# Mutations of a minibinder against a nucleotidyl transferase domain protein

The target is a polymerase nucleotidyl transferase domain-containing protein from Actinomycetes.

Target sequence: MAQDLALDLDAIARVCERYGVERLRLFGSALSEGFDPARSDVDLLIDYHEGIRRTSRDYFALKDELEEIIGHPVDLVQSRNLRNPYIAHTVFSTARDIYAA

Starting binder sequence: PLSKEEKIEKYKKAIEIAKEILALGEGEREERIKKAREFLKVFSEVQPSDAEAAYDMIMPDLEDGKEDFEMFKENIRDFKDYLERKLEKLEKQ

Predicted complex (target, then binder):
């Protein structure tokens, strides 16, 4: 199965709560049949609760903690930064929730 | 895709530009803008998934003249420290 990426959802939820994450979704190559765990970054769509301040230190700390839990490098993409509407539509329609507050 | 050697060179270059930025004073805003743009260009080549976040944390307040100078330096230092960790990890492979 193309879903051989095993995720510790409880650990992910605890980290997301700590950093004020409202929603975290998996998208991109991790959902495909061609996912190569030795070479692939894991693409994550992230949405924060309104009013959460995000410093550069917090950004990298969250990224590091998620990478430790997931066991792969992660790419964090904020939903508001998907500016091409055709790409955004594809991403939003195929992404799968792994955390929602 | 960049080779390992190309990544190492670009990490080192981005770290050097960050050091140059940190040596600039509060009154050197135009030079900080110039160097921050150079930094982000190289940073985006080795950390493309982080490029928009880095730009958003560094450039809007700097370009508007609204930056808190000490927070700006702290952000640049955080990016430099992150790149140093990535470089060290890559060199051990």
């Amino acid at each position: 199965m193309a879903q051989d990426l095993a995720l510790d959802l409880d650990a992910i939820a605890r980290v997301c709560e700590r950093y004020g994450v409202e929603r975290l979704r998996l998208f991109g190559s991790a959902l495909s049949e061609g996912f190569d765990p030795a070479r692939s970054d894991v693409d994550l769509l992230i949405d924060y609760h309104e009013g959460i301040r995000r410093t550069s230190r917090d950004y990298f700390a969250l990224k590091d903690e998620l990478e430790e839990i997931i066991g792969h490098p992660v790419d964090l993409v904020q939903s508001r930064n998907l500016r091409n509407p055709y790409i955004a539509h594809t991403v939003f329609s195929t992404a799968r929730d792994i955390y929602a507050a | 895709p960049l080779s390992k050697e190309e990544k190492i060179e670009k990490y080192k270059k981005a770290i050097e530009i960050a050091k140059e930025i940190l040596a600039l004073g509060e009154g050197e805003r135009e030079e900080r803008i110039k160097k921050a743009r150079e930094f982000l260009k190289v940073f985006s080549e080795v950390q493309p998934s982080d490029a928009e976040a880095a730009y958003d944390m560094i450039m809007p307040d700097l370009e508007d003249g609204k930056e808190d100078f000490e927070m700006f330096k702290e952000n640049i230092r955080d990016f430099k420290d992150y790149l140093e960790r990535k470089l060290e990890k890559l060199e051990k492979q």

All structures and binding outcomes described here are computed predictions, and none comes from an experiment.

## Polar contacts with target Arg57, Lys63 and Asp64

Design 1 applies D50H/E74W/R85H to the starting binder, the initial baseline. Binder Asp50, Glu74 and Arg85 form salt bridges with target Lys63, Arg57 and Asp64, respectively, and Asp50 also hydrogen-bonds to target Tyr59. Predicted affinity decreases. The variant cannot be placed reliably on the target; lost charge pairing is a plausible cause, though no single mutation can be blamed.

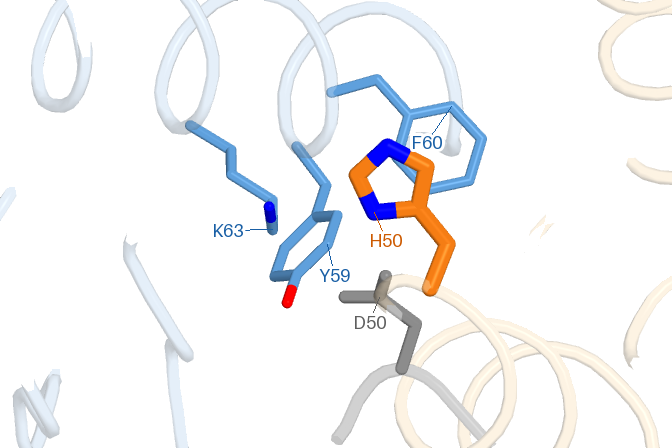
D50H beside target Tyr59, Phe60 and Lys63, with the old side chain gray, the new one orange and target residues blue. Throughout, dashed lines are the polar contacts of just the one model drawn; the text counts only contacts that most of the models share.

Design 2 carries D78W. Binder Asp78, on helix 4, hydrogen-bonds to target Ser56 and lies against target Arg57 in a salt bridge. The calculation disfavors the mutation. The binding geometry becomes uncertain, perhaps because an indole is too bulky for this site.

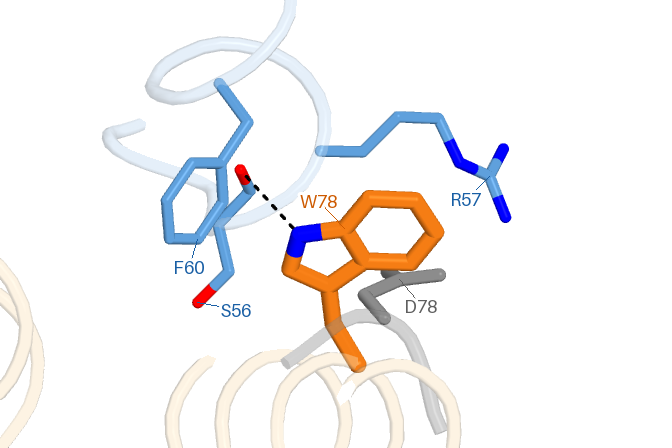
D78W with target Ser56, Arg57 and Phe60.

Design 3, D78N, replaces the same partner of target Ser56 and Arg57 with a neutral amide. Predicted affinity increases greatly, and this design becomes the baseline. Asn78 keeps the hydrogen bond to Ser56 but leaves Arg57 to rest on target Phe60. Elsewhere, binder Asp56 pairs with target Arg54, and binder Tyr82 reaches target Lys63. Contact with the aromatic ring appears to be worth more here than the salt bridge.

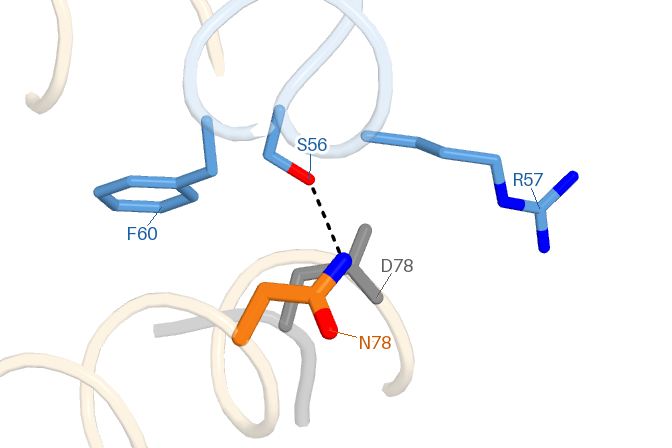
D78N with target Ser56, Arg57 and Phe60.

## Helices 3 and 4 around target Ser56, Tyr59 and Phe60

Design 4 introduces E74Q/F79Q/Y82I. Binder Glu74 pairs with target Arg57, while binder Phe79 and Tyr82 share target Phe60 and also touch target Ser56 and Lys63, respectively. The variant is predicted to bind far more weakly. No dependable complex emerges, possibly because the aromatic cover of Phe60 and a charge pair disappear together.

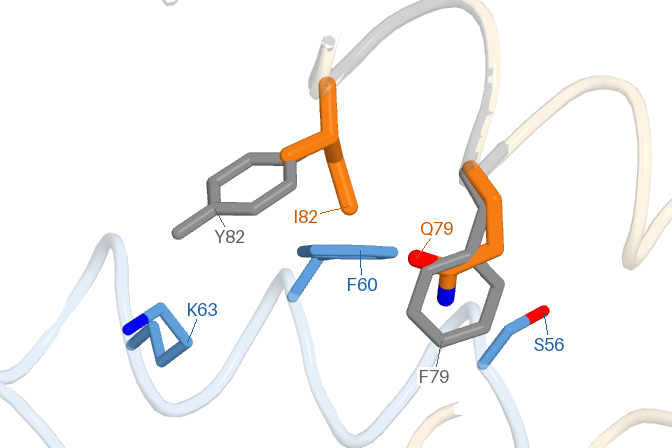
Y82I and F79Q, overlaid on the baseline pose, with target Ser56, Phe60 and Lys63.

Design 5 alters helix 3 with S49A/E52M/M57L. Binder Ser49 hydrogen-bonds to target Asp75. Binder Glu52 pairs with target Arg54 and Arg80 and hydrogen-bonds to target Gln78 and Asn81, while binder Met57 lies across target Arg54, Thr55, Ser56 and Tyr59. The combination is expected to enhance affinity, and all three mutations are kept.

Ala49 still touches Asp75, Met52 lies against target Val77 and Asn81, and Leu57 retains the methionine's partners except Tyr59. Binder Asp56 trades Arg54 for hydrogen bonds to Gln78 and Asn81, and binder Met71 meets Thr55. Nonpolar packing, with Asp56 taking over the hydrogen bonds, may explain the shared gain.

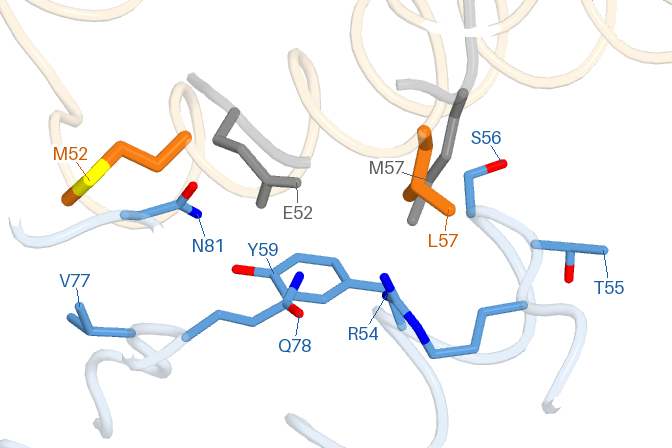
M57L and E52M with target Arg54, Thr55, Ser56, Tyr59, Val77 and Asn81.

Design 6 is the reversion N78D, at the binder asparagine that contacts target Ser56 and Phe60. Predicted affinity decreases sharply. Asp78 leaves Phe60 and engages target Arg57 through a salt bridge and a backbone hydrogen bond. This mirrors design 3 and suggests that the charge draws the side chain into a less useful arrangement.

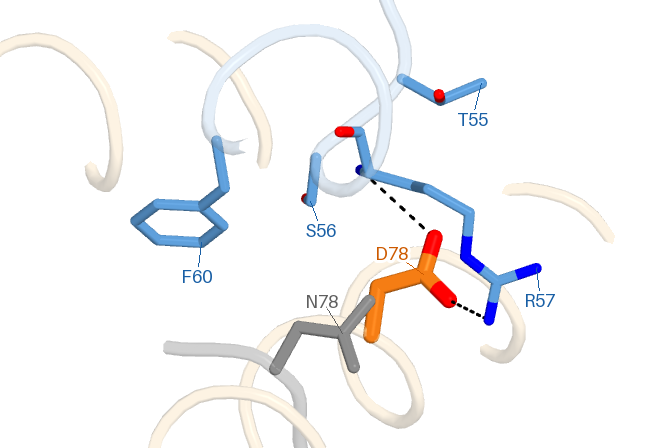
N78D with target Thr55, Ser56, Arg57 and Phe60.

Design 7 combines D50N/A53E/F79L. All three binder residues contact target Tyr59; Asp50 also pairs with target Lys63, and Phe79 touches target Ser56 and Phe60. The set is strongly disfavored by the calculation. Its contacts cannot be assigned, but losing a salt bridge, placing a carboxylate against Tyr59 and removing a ring could each contribute.

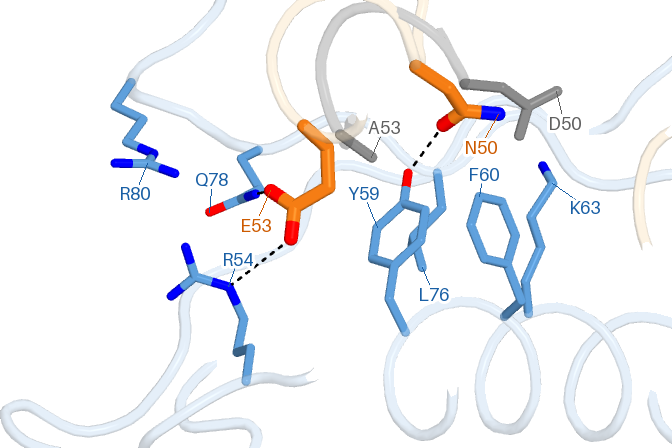
D50N and A53E with target Arg54, Tyr59, Phe60, Lys63 and Gln78.

Design 8 contains L57P/D61H/N75V. Binder Leu57 covers target Arg54 through Ser56, binder Asp61 pairs with target Arg53, and binder Asn75 hydrogen-bonds to the backbone and side chain of Ser56. These mutations are expected to reduce affinity greatly. The binder's placement is unresolved. Proline may distort helix 3, and a valine side chain cannot supply the amide's hydrogen bonds.

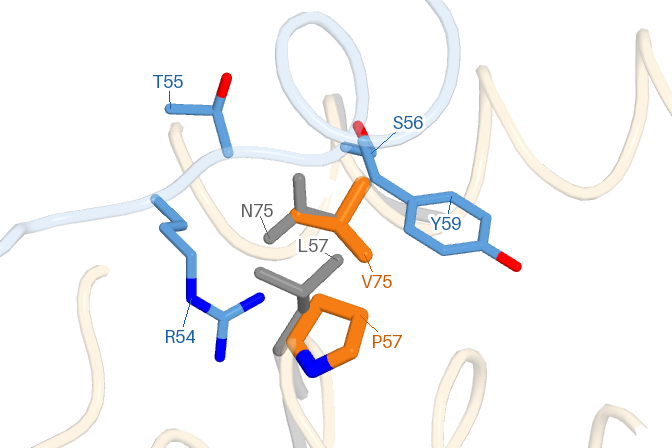
L57P and N75V, overlaid on the baseline pose, with target Arg54, Thr55, Ser56 and Tyr59.

Design 9, E74P, replaces the binder glutamate paired with target Arg57. Much weaker binding is predicted. Pro74 only grazes target Ser56, and binder Asp61 and Phe79 lose target Arg53 and Tyr59, respectively. The cost could reflect the missing salt bridge, proline strain in helix 4, or both.

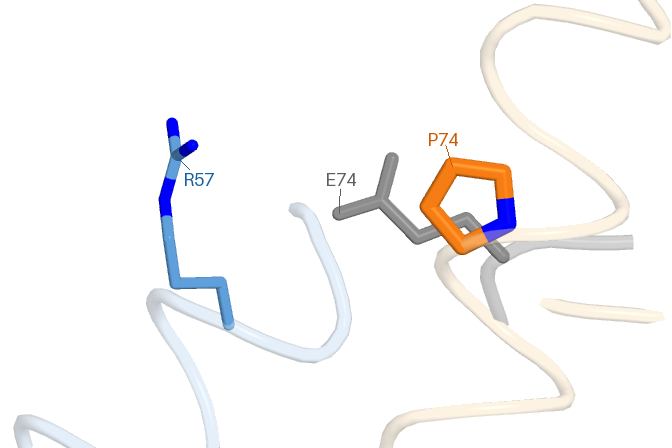
E74P with target Arg57.

Design 10 carries Q47V/N78D/Y82F. Binder Gln47 sits in a loop without a persistent target partner, binder Asn78 contacts target Ser56 and Phe60, and binder Tyr82 touches Phe60 and target Lys63. Predicted affinity decreases substantially. Val47 likewise has no lasting partner, Phe82 keeps only Phe60, and Asp78 again exchanges Phe60 for target Arg57. The resemblance to design 6 makes that exchange a likely contributor.

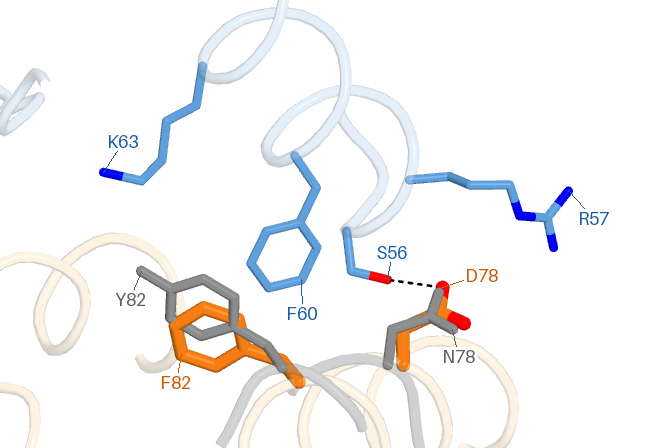
N78D and Y82F with target Ser56, Arg57, Phe60 and Lys63.

Design 11, A53M, lengthens a binder side chain that rests on target Tyr59. Predicted affinity is essentially unchanged, and the baseline keeps alanine. Met53 touches both Tyr59 and target Gln78, while binder Asp61 loses target Arg53. The site seems to have room for a flexible nonpolar group without rewarding it.

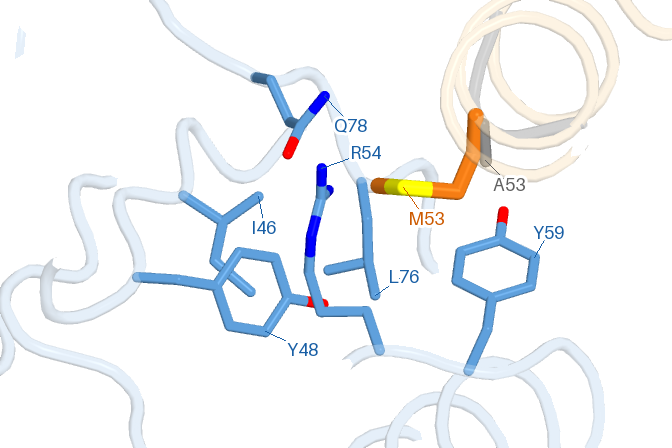
A53M with target Ile46, Tyr48, Arg54, Tyr59, Leu76 and Gln78.

Design 12 introduces A49E/D50P/E74R. Binder Ala49 touches target Asp75, binder Asp50 engages target Tyr59 and Lys63, and binder Glu74 pairs with target Arg57. The calculation heavily disfavors this variant and yields no trustworthy arrangement. Repulsion is a reasonable suspect, since Glu49 would face Asp75 and Arg74 would face Arg57. Proline also removes the carboxylate at position 50.

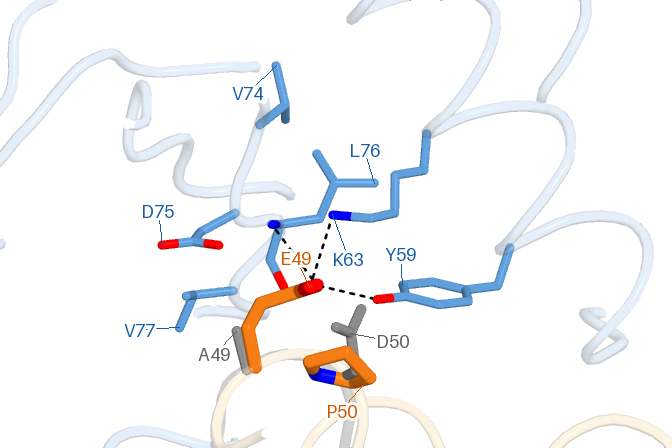
A49E and D50P with target Tyr59, Lys63 and Val74 through Val77.

## The helix 4 face over target Phe60

Design 13 makes the single mutation F79Q, where the binder ring contacts target Ser56, Tyr59 and Phe60. The calculation shows no clear preference, so Phe79 stays. Gln79 remains against Phe60 and hydrogen-bonds to Ser56, while binder Asn75 and Asn78 give up hydrogen bonding to that serine's side chain. The rearranged contacts may roughly offset one another.

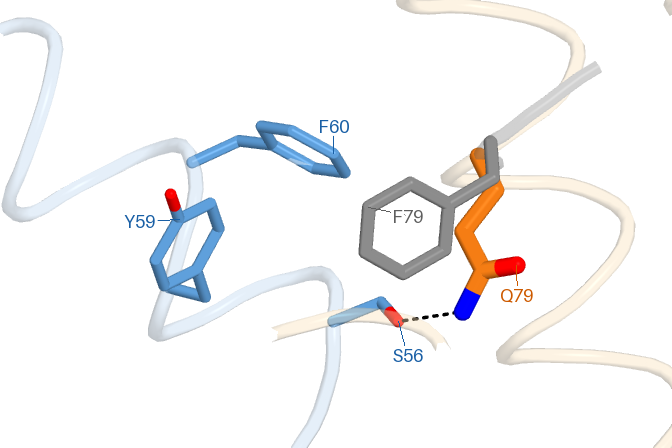
F79Q with target Ser56, Tyr59 and Phe60.

Design 14, Y82Q, places glutamine one turn further along, where the binder tyrosine lies against target Phe60 and Lys63. A large decrease in predicted affinity follows. No well-defined complex is obtained, suggesting that the interface depends more on the ring at binder position 82 than on the one at 79.

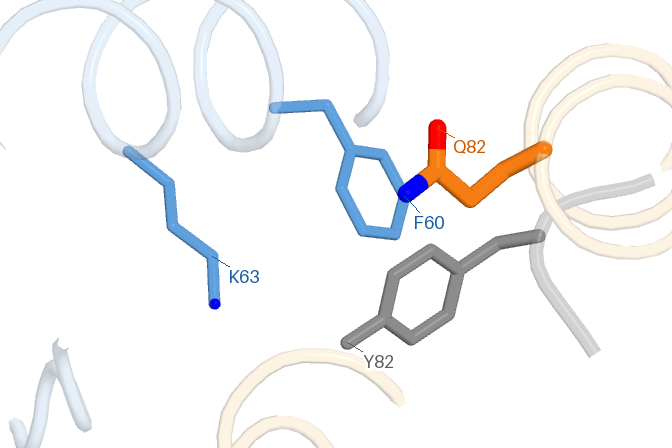
Y82Q with target Phe60 and Lys63.

Design 15 combines N75Q/N78D/Y82F. Binder Asn75 and Asn78 hydrogen-bond to target Ser56, Asn78 and binder Tyr82 touch target Phe60, and Tyr82 also meets target Lys63. The variant is predicted to bind more tightly and becomes the baseline.

Gln75 holds the Ser56 backbone, and Phe82 stays on Phe60. Unlike the earlier aspartates at this position, Asp78 lies against Phe60 and forms no salt bridge with target Arg57, while keeping the hydrogen bond to Ser56. Design 10 shares N78D/Y82F, so the longer Gln75 may be what permits this arrangement. That design also carries Q47V, however, and the comparison does not isolate N75Q.

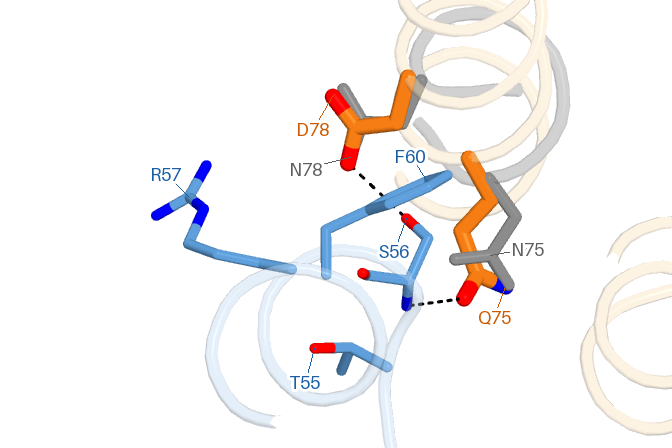
N78D and N75Q with target Thr55, Ser56, Arg57 and Phe60.

## Helix 3 and the C-terminal part of helix 4

Design 16 contains D50Y/D56N/F82E. Binder Asp50 engages target Tyr59 and Lys63, close to the like charge of target Asp75. Binder Asp56 hydrogen-bonds to target Gln78 and Asn81, and binder Phe82 covers target Phe60. The mutations are expected to reduce affinity markedly. The new contacts are uncertain, but loss of the ring at 82 fits design 14, and the missing Lys63 salt bridge may add to the cost.

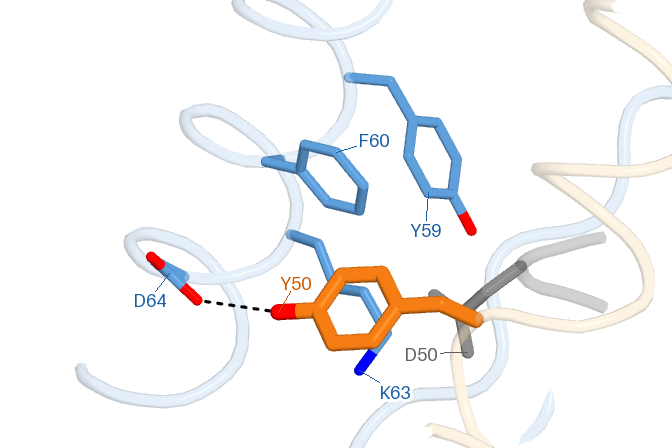
D50Y with target Tyr59, Phe60, Lys63 and Asp64.

Design 17, K89E, reverses the charge of a binder helix 4 residue that has no consistent target contact. Predicted affinity stays about level, and the mutation is not adopted. Glu89 finds no partner either, probably because it lies too far from the interface.

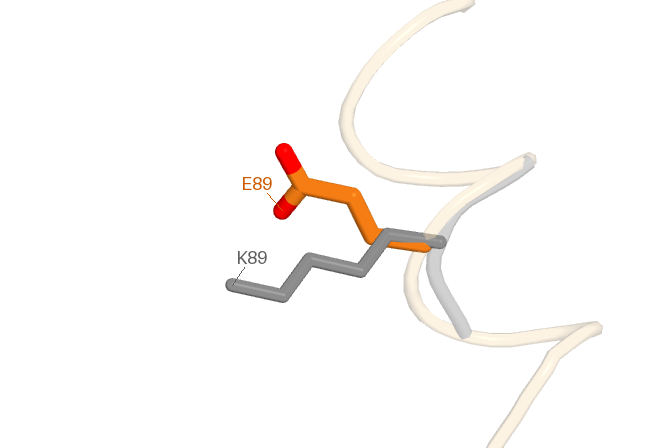
K89E, with no target residue near enough to be drawn.

Design 18 carries M52T/L57E/D78Y. Binder Met52 touches target Asn81, binder Leu57 spans target Arg54 through Ser56, and binder Asp78 contacts Ser56 and target Phe60. Binding is predicted to be far weaker. The model settles on no reliable orientation. Reduced nonpolar packing on helix 3 could contribute, as could a bulky ring at 78, as in design 2.

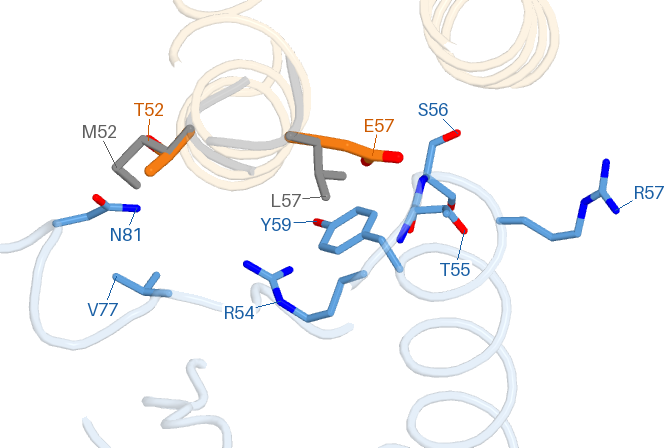
L57E and M52T, overlaid on the baseline pose, with target Arg54 through Arg57, Tyr59, Val77 and Asn81.

## The interface as a whole

Design 15 is the best overall and is predicted to bind far more tightly than the starting binder. It carries S49A/E52M/M57L/N75Q/Y82F, with position 78 back at its original aspartate.

Final binder sequence: PLSKEEKIEKYKKAIEIAKEILALGEGEREERIKKAREFLKVFSEVQPADAMAAYDLIMPDLEDGKEDFEMFKEQIRDFKDFLERKLEKLEKQ

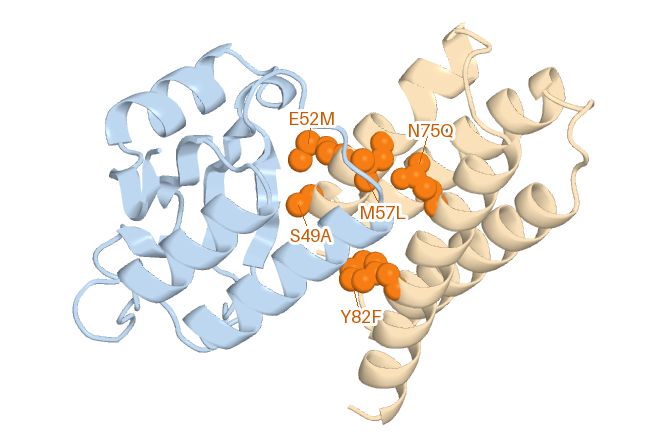
The final complex, with the target pale blue, the binder pale orange and side chains that differ from the start as orange spheres.

The predictions favor a binder whose helix 4 covers target Phe60 and hydrogen-bonds to target Ser56. This calls for an aromatic ring at binder position 82, an amide at 75 directed at the Ser56 backbone, and a small polar residue at 78 resting on Phe60. Asparagine fills that role beside Asn75, whereas aspartate does so only in the design with Gln75 and Phe82. Binder position 79 accepts phenylalanine or, in the one background where it is tested alone, glutamine.

The favored designs also keep acids at binder positions 50 and 74, facing target Lys63 and Arg57. On helix 3 they place nonpolar residues, favored as a group, at 49, 52 and 57, against target Asp75, Asn81 and the Arg54 to Ser56 stretch. Binder Asp56 hydrogen-bonds to target Gln78 and Asn81, and either alanine or methionine at binder position 53 suits target Tyr59.

The calculations argue against a bulky ring at binder position 78, an aspartate there that turns toward target Arg57, loss of the ring at 82, and proline at 74. Prolines in helix 3 and new charges facing like charges also look unfavorable, although that evidence comes only from combined mutations.